# Changing a two-helix minibinder against a *Cryptosporangium* signalling protein

The surface this binder covers runs from the end of one target helix, along a loop rich in methionine and proline, past neighbouring loops and onto another helix. Much of it is nonpolar, with charged side chains scattered around it. The target is a putative signal-transduction protein from *Cryptosporangium* containing cAMP-binding and CBS domains, and the sequence used may be only part of it.

Target sequence: MTNRTVRDVMTTEVRTVHPGSSVKAVAEQFDLGRISAVPVVNEERHVLGVISETDLLHKITYQDDADGRPRLLRRHRADRAKADGMTAAELMTTPPVTVGPGASLTEAAGLMERTAVKRLPVIDESGALVGIVSRGDLIRVFTRSDADILREVEREIFLRVLMLPPGMASAEVTDGVVTIRGALARECETEVAGDLVRRVDGVVGVDNQLTYRLDDTTYRAIRDADAPRGVFY

Starting binder: MSLEEQALRIIRKIEELQIELFMVLQALASGGGDPEAIIEYIAFLKSYIAWLEKELKEVIKEIKEEEEEEEEQ

Folding the sequences together gives this model.
């Protein structure tokens, strides 16, 4: 049972190009060292393809030269001329490999591996681009140690946020799955605790075994039957 | 989170538990429910509040120590 999805880790500010965009316009989006792929979208923001930095270099480097000049000399000058005339539609990889925002991180990672891509455009039900997720985004989530996760759960969630006395709750972490046990005061607090732990970076699942001392039904019955208005406030 | 913000959150939690303690004490006085279970829950709430009061004192001590360090500089 997974609680983190692509939507939770994706970048929503995505640089794109149109199919008619020039090679120069595409190269400007790569902004040397900042991104490795750019989606090609139409006016409705549907993803038509993806251009990787490697694709750009490969297509420019290996295009044939019809002039009869020596290959190295002709290729240098011809590559600039052909690159100026090429469009994003001619450079892009099609069909695009994409993922939905509801996909699990494991599904996204598997897709990246099977298709040898480092980034996936994220598309909604209409086919419109809503984000991009990278291998680096997934690596940051998956490489946090269990000990570091445990320390954050105990110090930040149990002690600082929930203000639980030592020993009231405990956690164990194995491969990013956090098991939480103990007895809290109210039933609703057990659900809040689970939700907070799930949001900790590196957590891939929560096994919530917390119990409570007073259920919400019993609490409401006591409150409604015996509490005059104003006594508690 | 700043120390002052942490102190405020502890104060709010204490107030929440005190409200619940008053409600449960009234239920015991009125004869509602299982008296033995209610008495155990009262003891739990009192212990929880006492621990929070100790934590609050510690946070307030830290706030005062930071103020003294700033004045000495």
């Amino acid at each position: 049972m997974t609680n983190r999805t692509v939507r939770d880790v994706m970048t929503t500010e995505v640089r794109t190009v149109h199919p008619g965009s020039s090679v120069k316009a595409v190269a400007e989006q790569f902004d040397l060292g900042r991104i490795s792929a750019v989606p090609v979208v139409n006016e409705e923001r549907h993803v038509l393809g993806v251009i990787s930095e490697t694709d750009l270099l490969h297509k420019i480097t290996y295009q044939d030269d019809a002039d009869g000049r020596p290959r190295l000399l002709r290729r240098h000058r011809a590559d600039r001329a052909k690159a100026d005339g090429m469009t994003a539609a001619e450079l892009m990889t099609t069909p695009p490999v994409t993922v939905g925002p509801g996909a699990s991180l494991t599904e996204a990672a598997g897709l990246m591996e099977r298709t040898a891509v480092k980034r996936l455009p994220v598309i909604d039900e209409s086919g419109a681009l809503v984000g991009i997720v990278s291998r680096g985004d997934l690596i940051r989530v998956f490489t946090r140690s269990d000990a570091d996760i445990l320390r954050e759960v105990e110090r930040e969630i149990f002690l600082r946020v929930l203000m639980l006395p030592p020993g009231m709750a405990s956690a164990e972490v194995t491969d990013g799955v956090v098991t939480i046990r103990g007895a809290l005061a109210r039933e609703c607090e057990t659900e809040v605790a689970g939700d907070l732990v799930r949001r900790v970076d590196g957590v891939v699942g929560v096994d919530n075994q917390l119990t409570y001392r007073l259920d919400d039904t019993t609490y409401r019955a006591i409150r409604d039957a015996d509490a005059p208005r104003g006594v508690f406030y | 989170m700043s120390l002052e913000e942490q102190a405020l959150r502890i104060i709010r939690k204490i107030e929440e538990l005190q409200i619940e303690l008053f409600m449960v004490l009234q239920a015991l006085a009125s004869g509602g429910g299982d008296p033995e279970a209610i008495i155990e829950y009262i003891a739990f709430l009192k212990s929880y509040i006492a621990w929070l009061e100790k934590e609050l004192k510690e946070v307030i001590k830290e706030i005062k120590e930071e103020e003294e360090e700033e004045e000495e500089q």

All structures and effects on binding were computed with a model, not measured. Each mutant was made from the working design, the best so far, and compared with it. Residues numbered up to 73 are the binder's, and all higher numbers are the target's.

## R9E + M23L + F44M

On the binder's first helix, Arg9 hydrogen-bonded to the target's Val161 backbone and Met23 lay against Arg223. On the second, Phe44 touched Met168, Ala185 and Arg213.

The mutant ranked worse and could not be placed reliably on the target. Reversing a charge or losing an aromatic ring could each have hurt, but their effects were not separated.

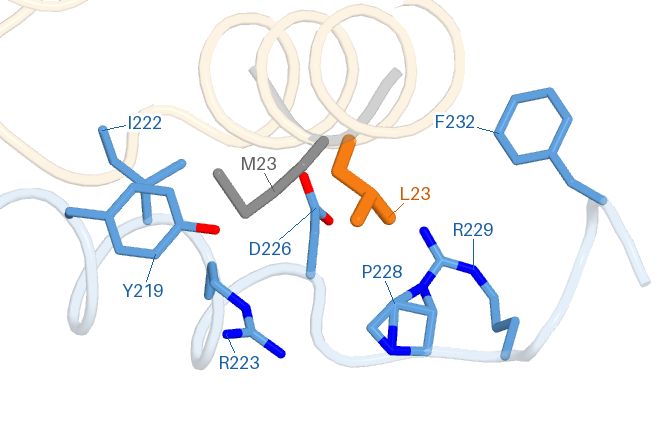
M23L near target Tyr219, Ile222, Arg223 and Asp226, with the old side chain gray, the new one orange and target residues blue. These views use one predicted model apiece and draw its polar contacts as dashes; the discussion ignores those that don't recur across predictions.

## M1D + R9K

Met1, at the binder's tip, grazed target Arg160, while Arg9 bonded to the Val161 backbone.

This pair scored below the working design, and its binding position was uncertain. Lysine keeps the positive charge but may not reproduce arginine's hydrogen-bond geometry. Asp1 could also have been responsible.

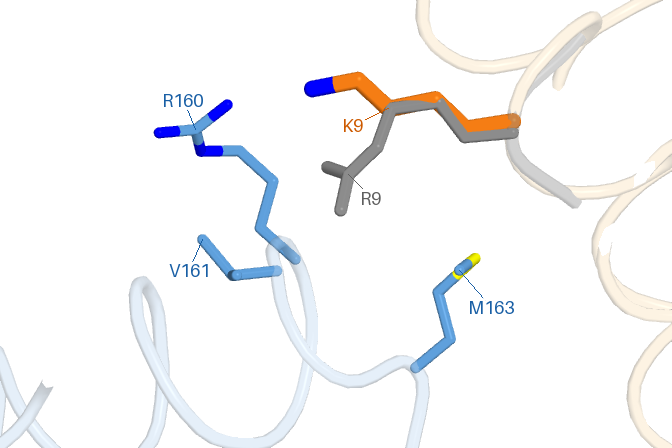
R9K beside target Arg160, Val161 and Met163.

## Y48M

Tyr48, on the second helix, hydrogen-bonded to the target's Met163 backbone and rested against Pro165 and Met168.

Methionine ranked worse, with no dependable placement. It has neither ring nor hydroxyl, so the loop probably favors tyrosine's combination of flat packing and hydrogen bonding.

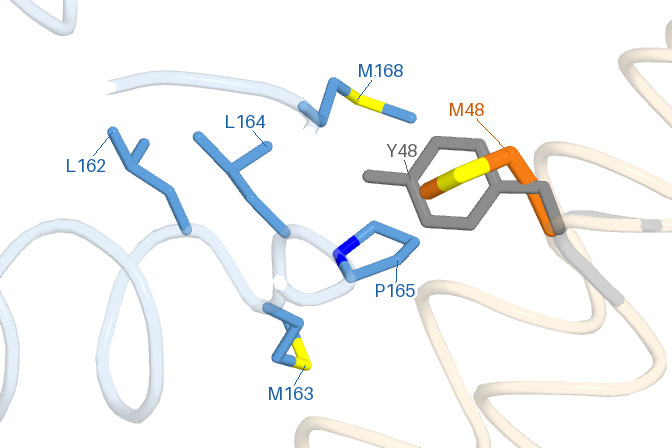
Y48M laid onto the earlier design's pose, with target Met163, Pro165 and Met168.

## Q26V + Y41M + F44V + W51V

Gln26 brushed the target around Asp226. Along the second helix, Tyr41 touched Arg213 and Leu214, Phe44 touched Met168, Ala185 and Arg213, and Trp51 covered Leu159 and the Met163–Pro166 loop.

The mutant scored below the working design, and its orientation was unresolved. Removing three aromatic rings plausibly stripped away too much packing surface, though no single change can be blamed.

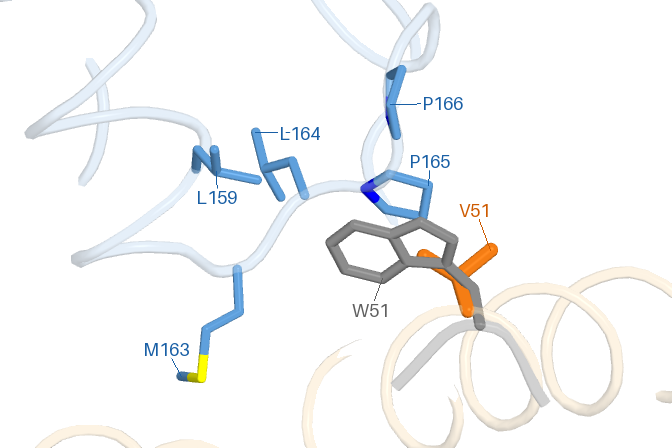
W51V laid onto the earlier design's pose, with target Leu159 and Met163–Pro166.

## W51Y

Here only Trp51 changed, at its place against target Leu159, Met163, Leu164, Pro165 and Pro166.

Tyrosine ranked worse and gave no trustworthy arrangement. An aromatic ring alone was apparently insufficient: this nonpolar patch seems to suit tryptophan's broader double ring.

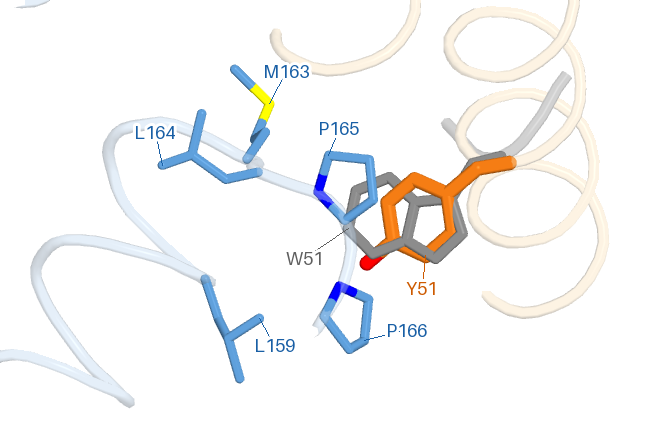
W51Y beside target Leu159 and Met163–Pro166.

## A37H

Ala37, early in the second helix, had no consistent contact with the target.

Histidine scored above alanine, and this mutant became the working design. His37 just reached target Asp215 and Thr218. A longer polar side chain may suit this polar edge, although such light contacts explain little.

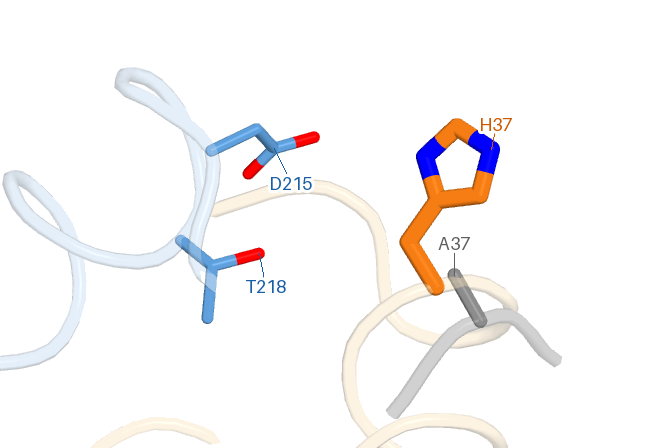
A37H near target Asp215 and Thr218.

## V24F

Val24, on the first helix, sat against target Ile222.

The mutant ranked about level and was set aside. Phe24 reached Leu214 as well as Ile222, and binder Glu16 no longer lay near the like-charged Glu189. However, Ala27 lost its packing on Ile222, so gains and losses may have cancelled.

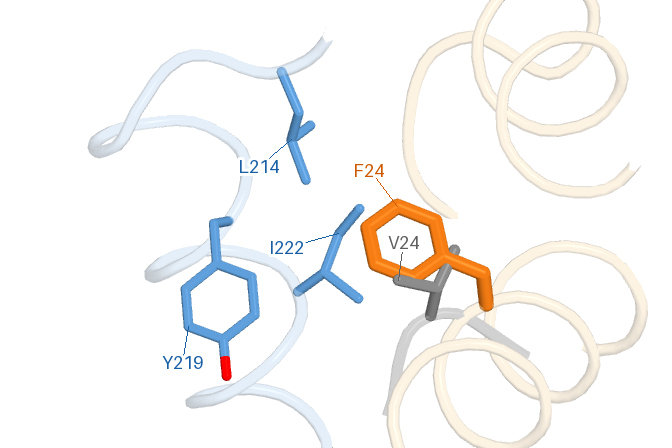
V24F among target Leu214, Tyr219 and Ile222.

## Q6F + M23L + G32N

Gln6, on the first helix, made no lasting contact. Met23 now lay against target Ile222, and Gly32, in the loop between the helices, skimmed Ala221.

Together the changes ranked better, and all three were carried forward. Phe6 packed against Arg160, Leu23 met Arg223, and Asn32 stayed clear of the target. Binder Glu20 also gained packing on Arg186, and Tyr41 on Ala185. A ring lying along an arginine side chain is a plausible benefit, but Q6F was not tested alone.

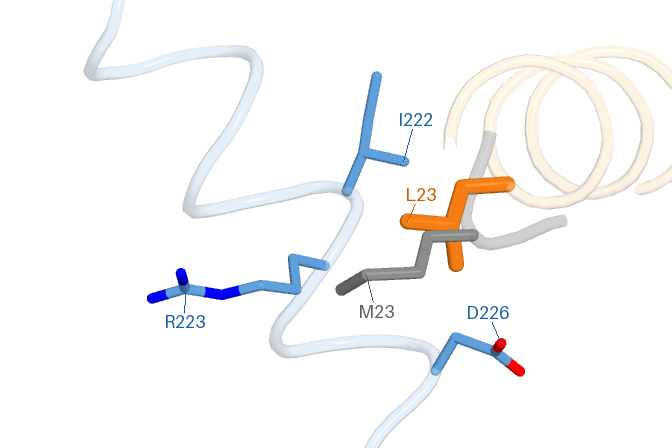
M23L beside target Ile222, Arg223 and Asp226.

## I19E + V24F + Q26R + E67I

In the working design, Val24 only brushed target Ile222, as Gln26 did Asp226. Neither Ile19 on the first helix nor Glu67 on the second held a regular contact.

This mutant scored above the working design and replaced it. Phe24 nestled against Leu214, Tyr219 and Ile222, and Arg26 formed a salt bridge with Asp226. Glu19 and Ile67 remained outside the interface. Leu23 and Ile38 gained packing on Ile222, while Ala27 lost it and the recent gains at Glu20 and Tyr41 disappeared. Since V24F had been neutral earlier, the salt bridge is an attractive explanation, though the ring may have helped in its new surroundings.

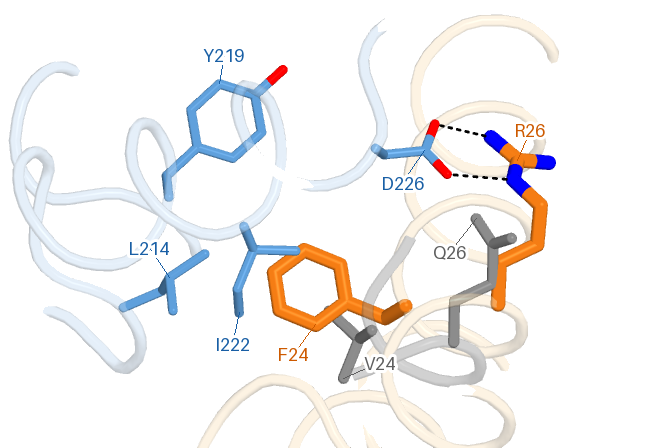
V24F and Q26R with target Leu214, Tyr219, Ile222 and Asp226.

## M1I + R9M + R26Q

Met1 lightly touched target Arg160, Arg9 bonded to the Val161 backbone and packed on Met163, and Arg26 paired with Asp226.

The mutant ranked far worse. Ile1 made a backbone hydrogen bond to Arg160, but Met9 offered only packing on Val161 and Met163, and Gln26 hardly reached Asp226. Losing both arginines' polar interactions likely outweighed the new bond, in unknown shares.

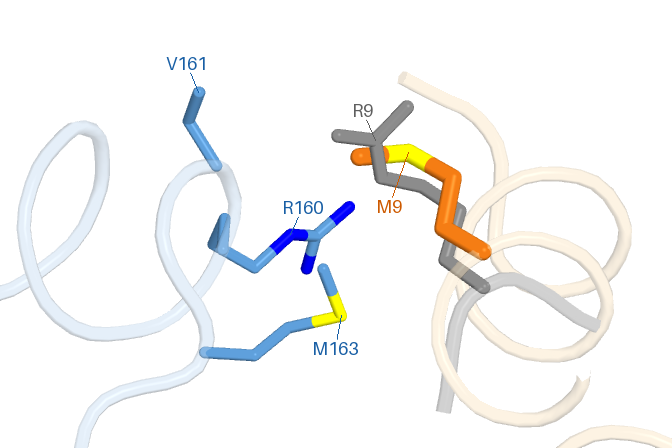
R9M beside target Arg160, Val161 and Met163.

## K13V + L23F + A27L

On the first helix, Lys13 lay against target Met163 and formed a salt bridge with Glu189. Leu23 packed against Ile222, Arg223 and Asp226, and Ala27 grazed Ile222.

These changes scored far below the working design, leaving no reliable model of the complex. Valine cannot form the salt bridge, and the two bulkier side chains may have crowded the target helix.

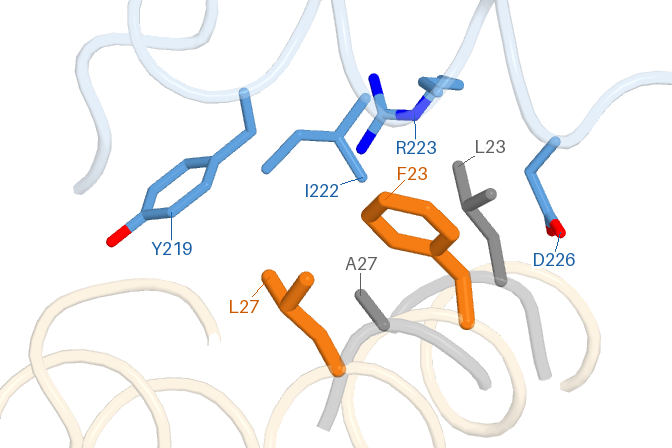
L23F and A27L against target Tyr219, Ile222, Arg223 and Asp226.

## I38P

Ile38, on the second helix, packed against target Ile222.

With proline the design ranked far worse, and its placement became uncertain. Proline lacks the backbone NH used in helical hydrogen bonds, so it may have distorted the helix as well as removing isoleucine's packing.

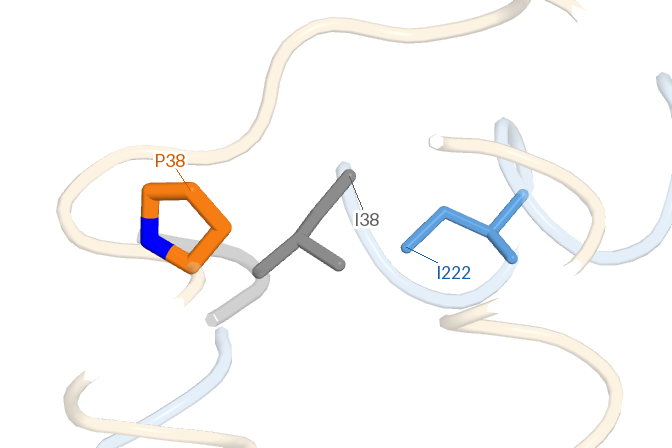
I38P beside target Ile222.

## Y48R

Tyr48 still bonded to the target's Met163 backbone and packed on Pro165 and Met168.

Arginine scored far below tyrosine. Yet Arg48 hydrogen-bonded to the backbones of Leu162 and Met163 and formed a salt bridge with Glu189, while Tyr41 regained Ala185. What vanished was the packing on Pro165 and Met168, along with Ile10's on Met163. As with Y48M, the ring appears to matter, and extra polar bonds did not compensate.

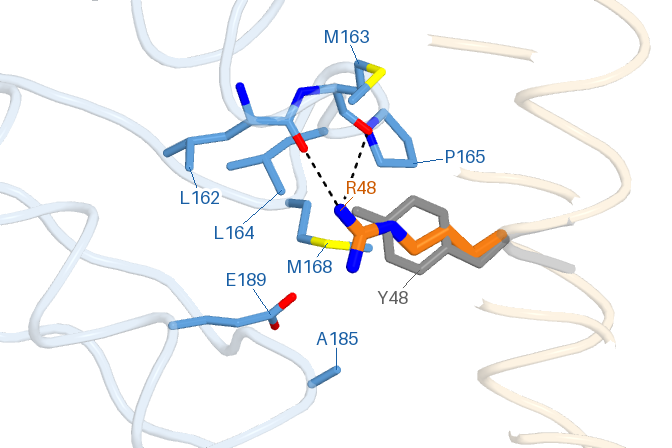
Y48R among target Leu162, Met163, Pro165, Met168 and Glu189.

## I10L + L25Q

Both positions lie on the first helix, where Ile10 touched target Met163 and Leu25 had no stable contact.

The pair ranked better and became the working design. Leu10 still touched Met163, and Gln25 stayed off the target, so the contacts do not explain the gain. Leucine's greater preference for helices may have contributed.

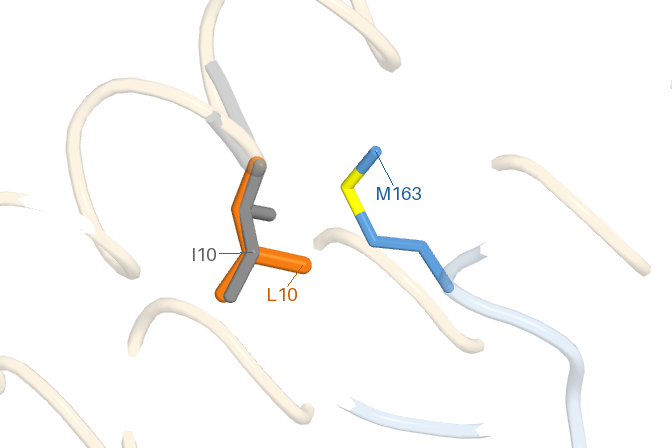
I10L beside target Met163.

## E40D + E58Q

Glu40 and Glu58, on the second helix, made no persistent target contacts.

The ranking was essentially unchanged, and neither change was kept. Asp40 and Gln58 did not engage the target either, which probably explains the tolerance.

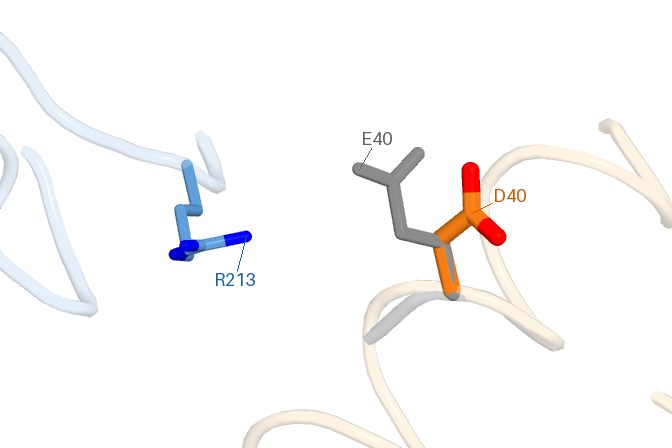
E40D near target Arg213.

## S30R + K54R

Ser30, at the end of the first helix, and Lys54, on the second, both lacked consistent contacts.

The mutant scored on a par with the working design and was not adopted. Arg30 formed a salt bridge with target Asp226 and a hydrogen bond to the Ala227 backbone, but approached the positive Arg229. That repulsion may have offset the gains, and Asp226 already had Arg26 as a partner. Arg54 found no partner.

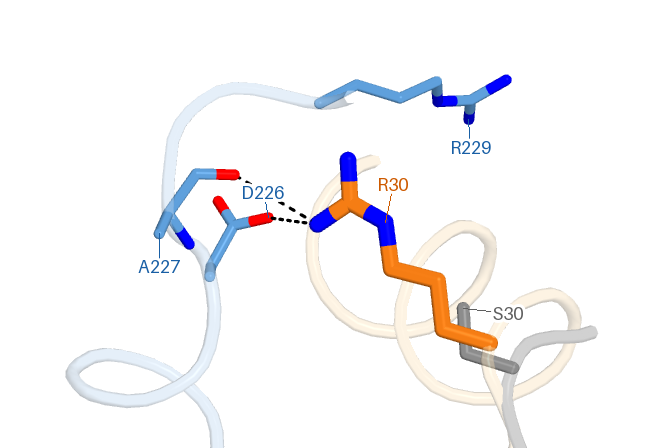
S30R near target Asp226, Ala227 and Arg229.

## E55K

Glu55, on the second helix, only skimmed target Leu159.

Reversing its charge left the ranking about the same, so glutamate stayed. Lys55 skimmed Leu159 too, and Met1 gained a backbone hydrogen bond to Arg160. Charge probably matters little at such a marginal, nonpolar contact.

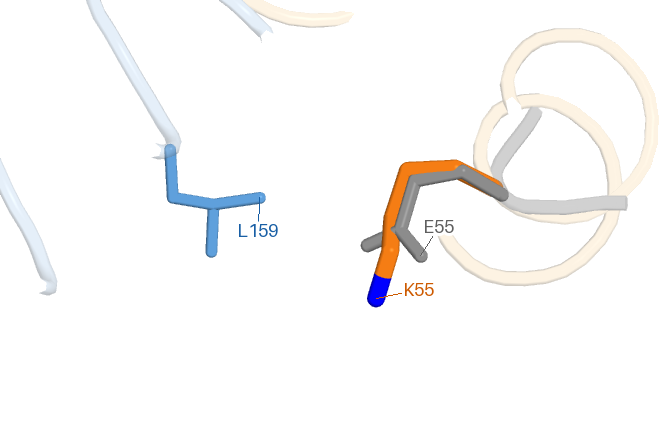
E55K beside target Leu159.

## L23M + I39K

Leu23 packed against target Ile222, Arg223 and Asp226, while Ile39, on the second helix, had no regular contact.

This mutant ranked alongside the working design and was not retained. Met23 kept leucine's contacts and added Tyr219, while Lys39 stayed off the target. Either medium-sized nonpolar side chain seems to fit position 23.

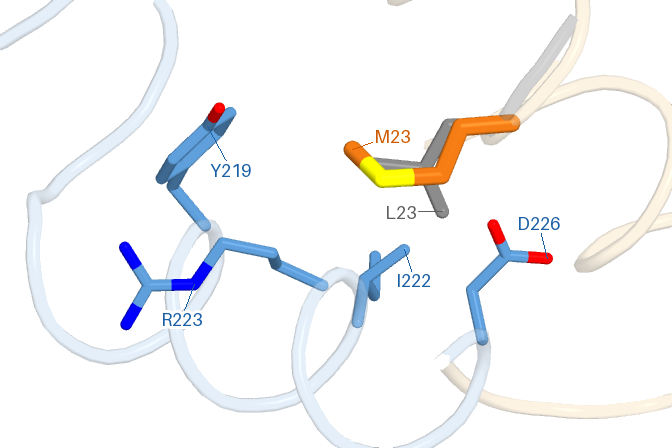
L23M against target Tyr219, Ile222, Arg223 and Asp226.

## The resulting design

The best design overall was the one reached with I10L + L25Q, carrying Q6F + I10L + I19E + M23L + V24F + L25Q + Q26R + G32N + A37H + E67I. It ranked far better than the start, and its interface was predicted with confidence.

Final binder: MSLEEFALRLIRKIEELQEELFLFQRALASGNGDPEHIIEYIAFLKSYIAWLEKELKEVIKEIKEEIEEEEEQ

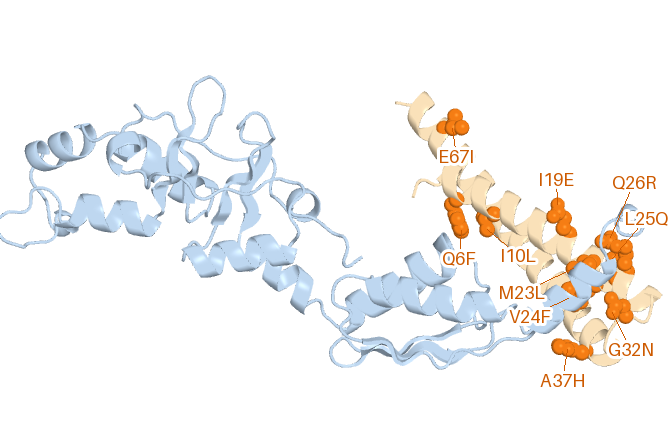
The whole final complex, with the target pale blue, the binder pale orange and side chains that differ from the start as orange spheres.

## What this target wants from a binder

The predictions favor large aromatic side chains along the second helix. Single changes support this most directly for Trp51, over target Leu159 and Met163–Pro166, and Tyr48, which combines packing with a bond to the Met163 backbone. Tyr41 and Phe44 continue the row toward Arg213, but were only changed in groups. Histidine is favored over alanine at position 37, where it bonded to the Arg213 backbone in the final model.

The modelled interface also uses nonpolar side chains in two clusters: Phe6 and Leu10 against the target's Leu159–Met163 stretch, and Leu23 (or methionine), Phe24 and Ile38 around Ile222. Positive residues supply polar anchors, with Arg9 at the Val161 backbone, Lys13 at Glu189 and Arg26 at Asp226. The evidence for these anchors comes from combined changes.

The predictions argue against replacing the rings at 48 and 51 and against proline at 38. Less certainly, they discourage removing the positive anchors or enlarging positions 23 and 27 together. Added polar bonds are not expected to improve binding when they cost nonpolar packing or bring like charges together.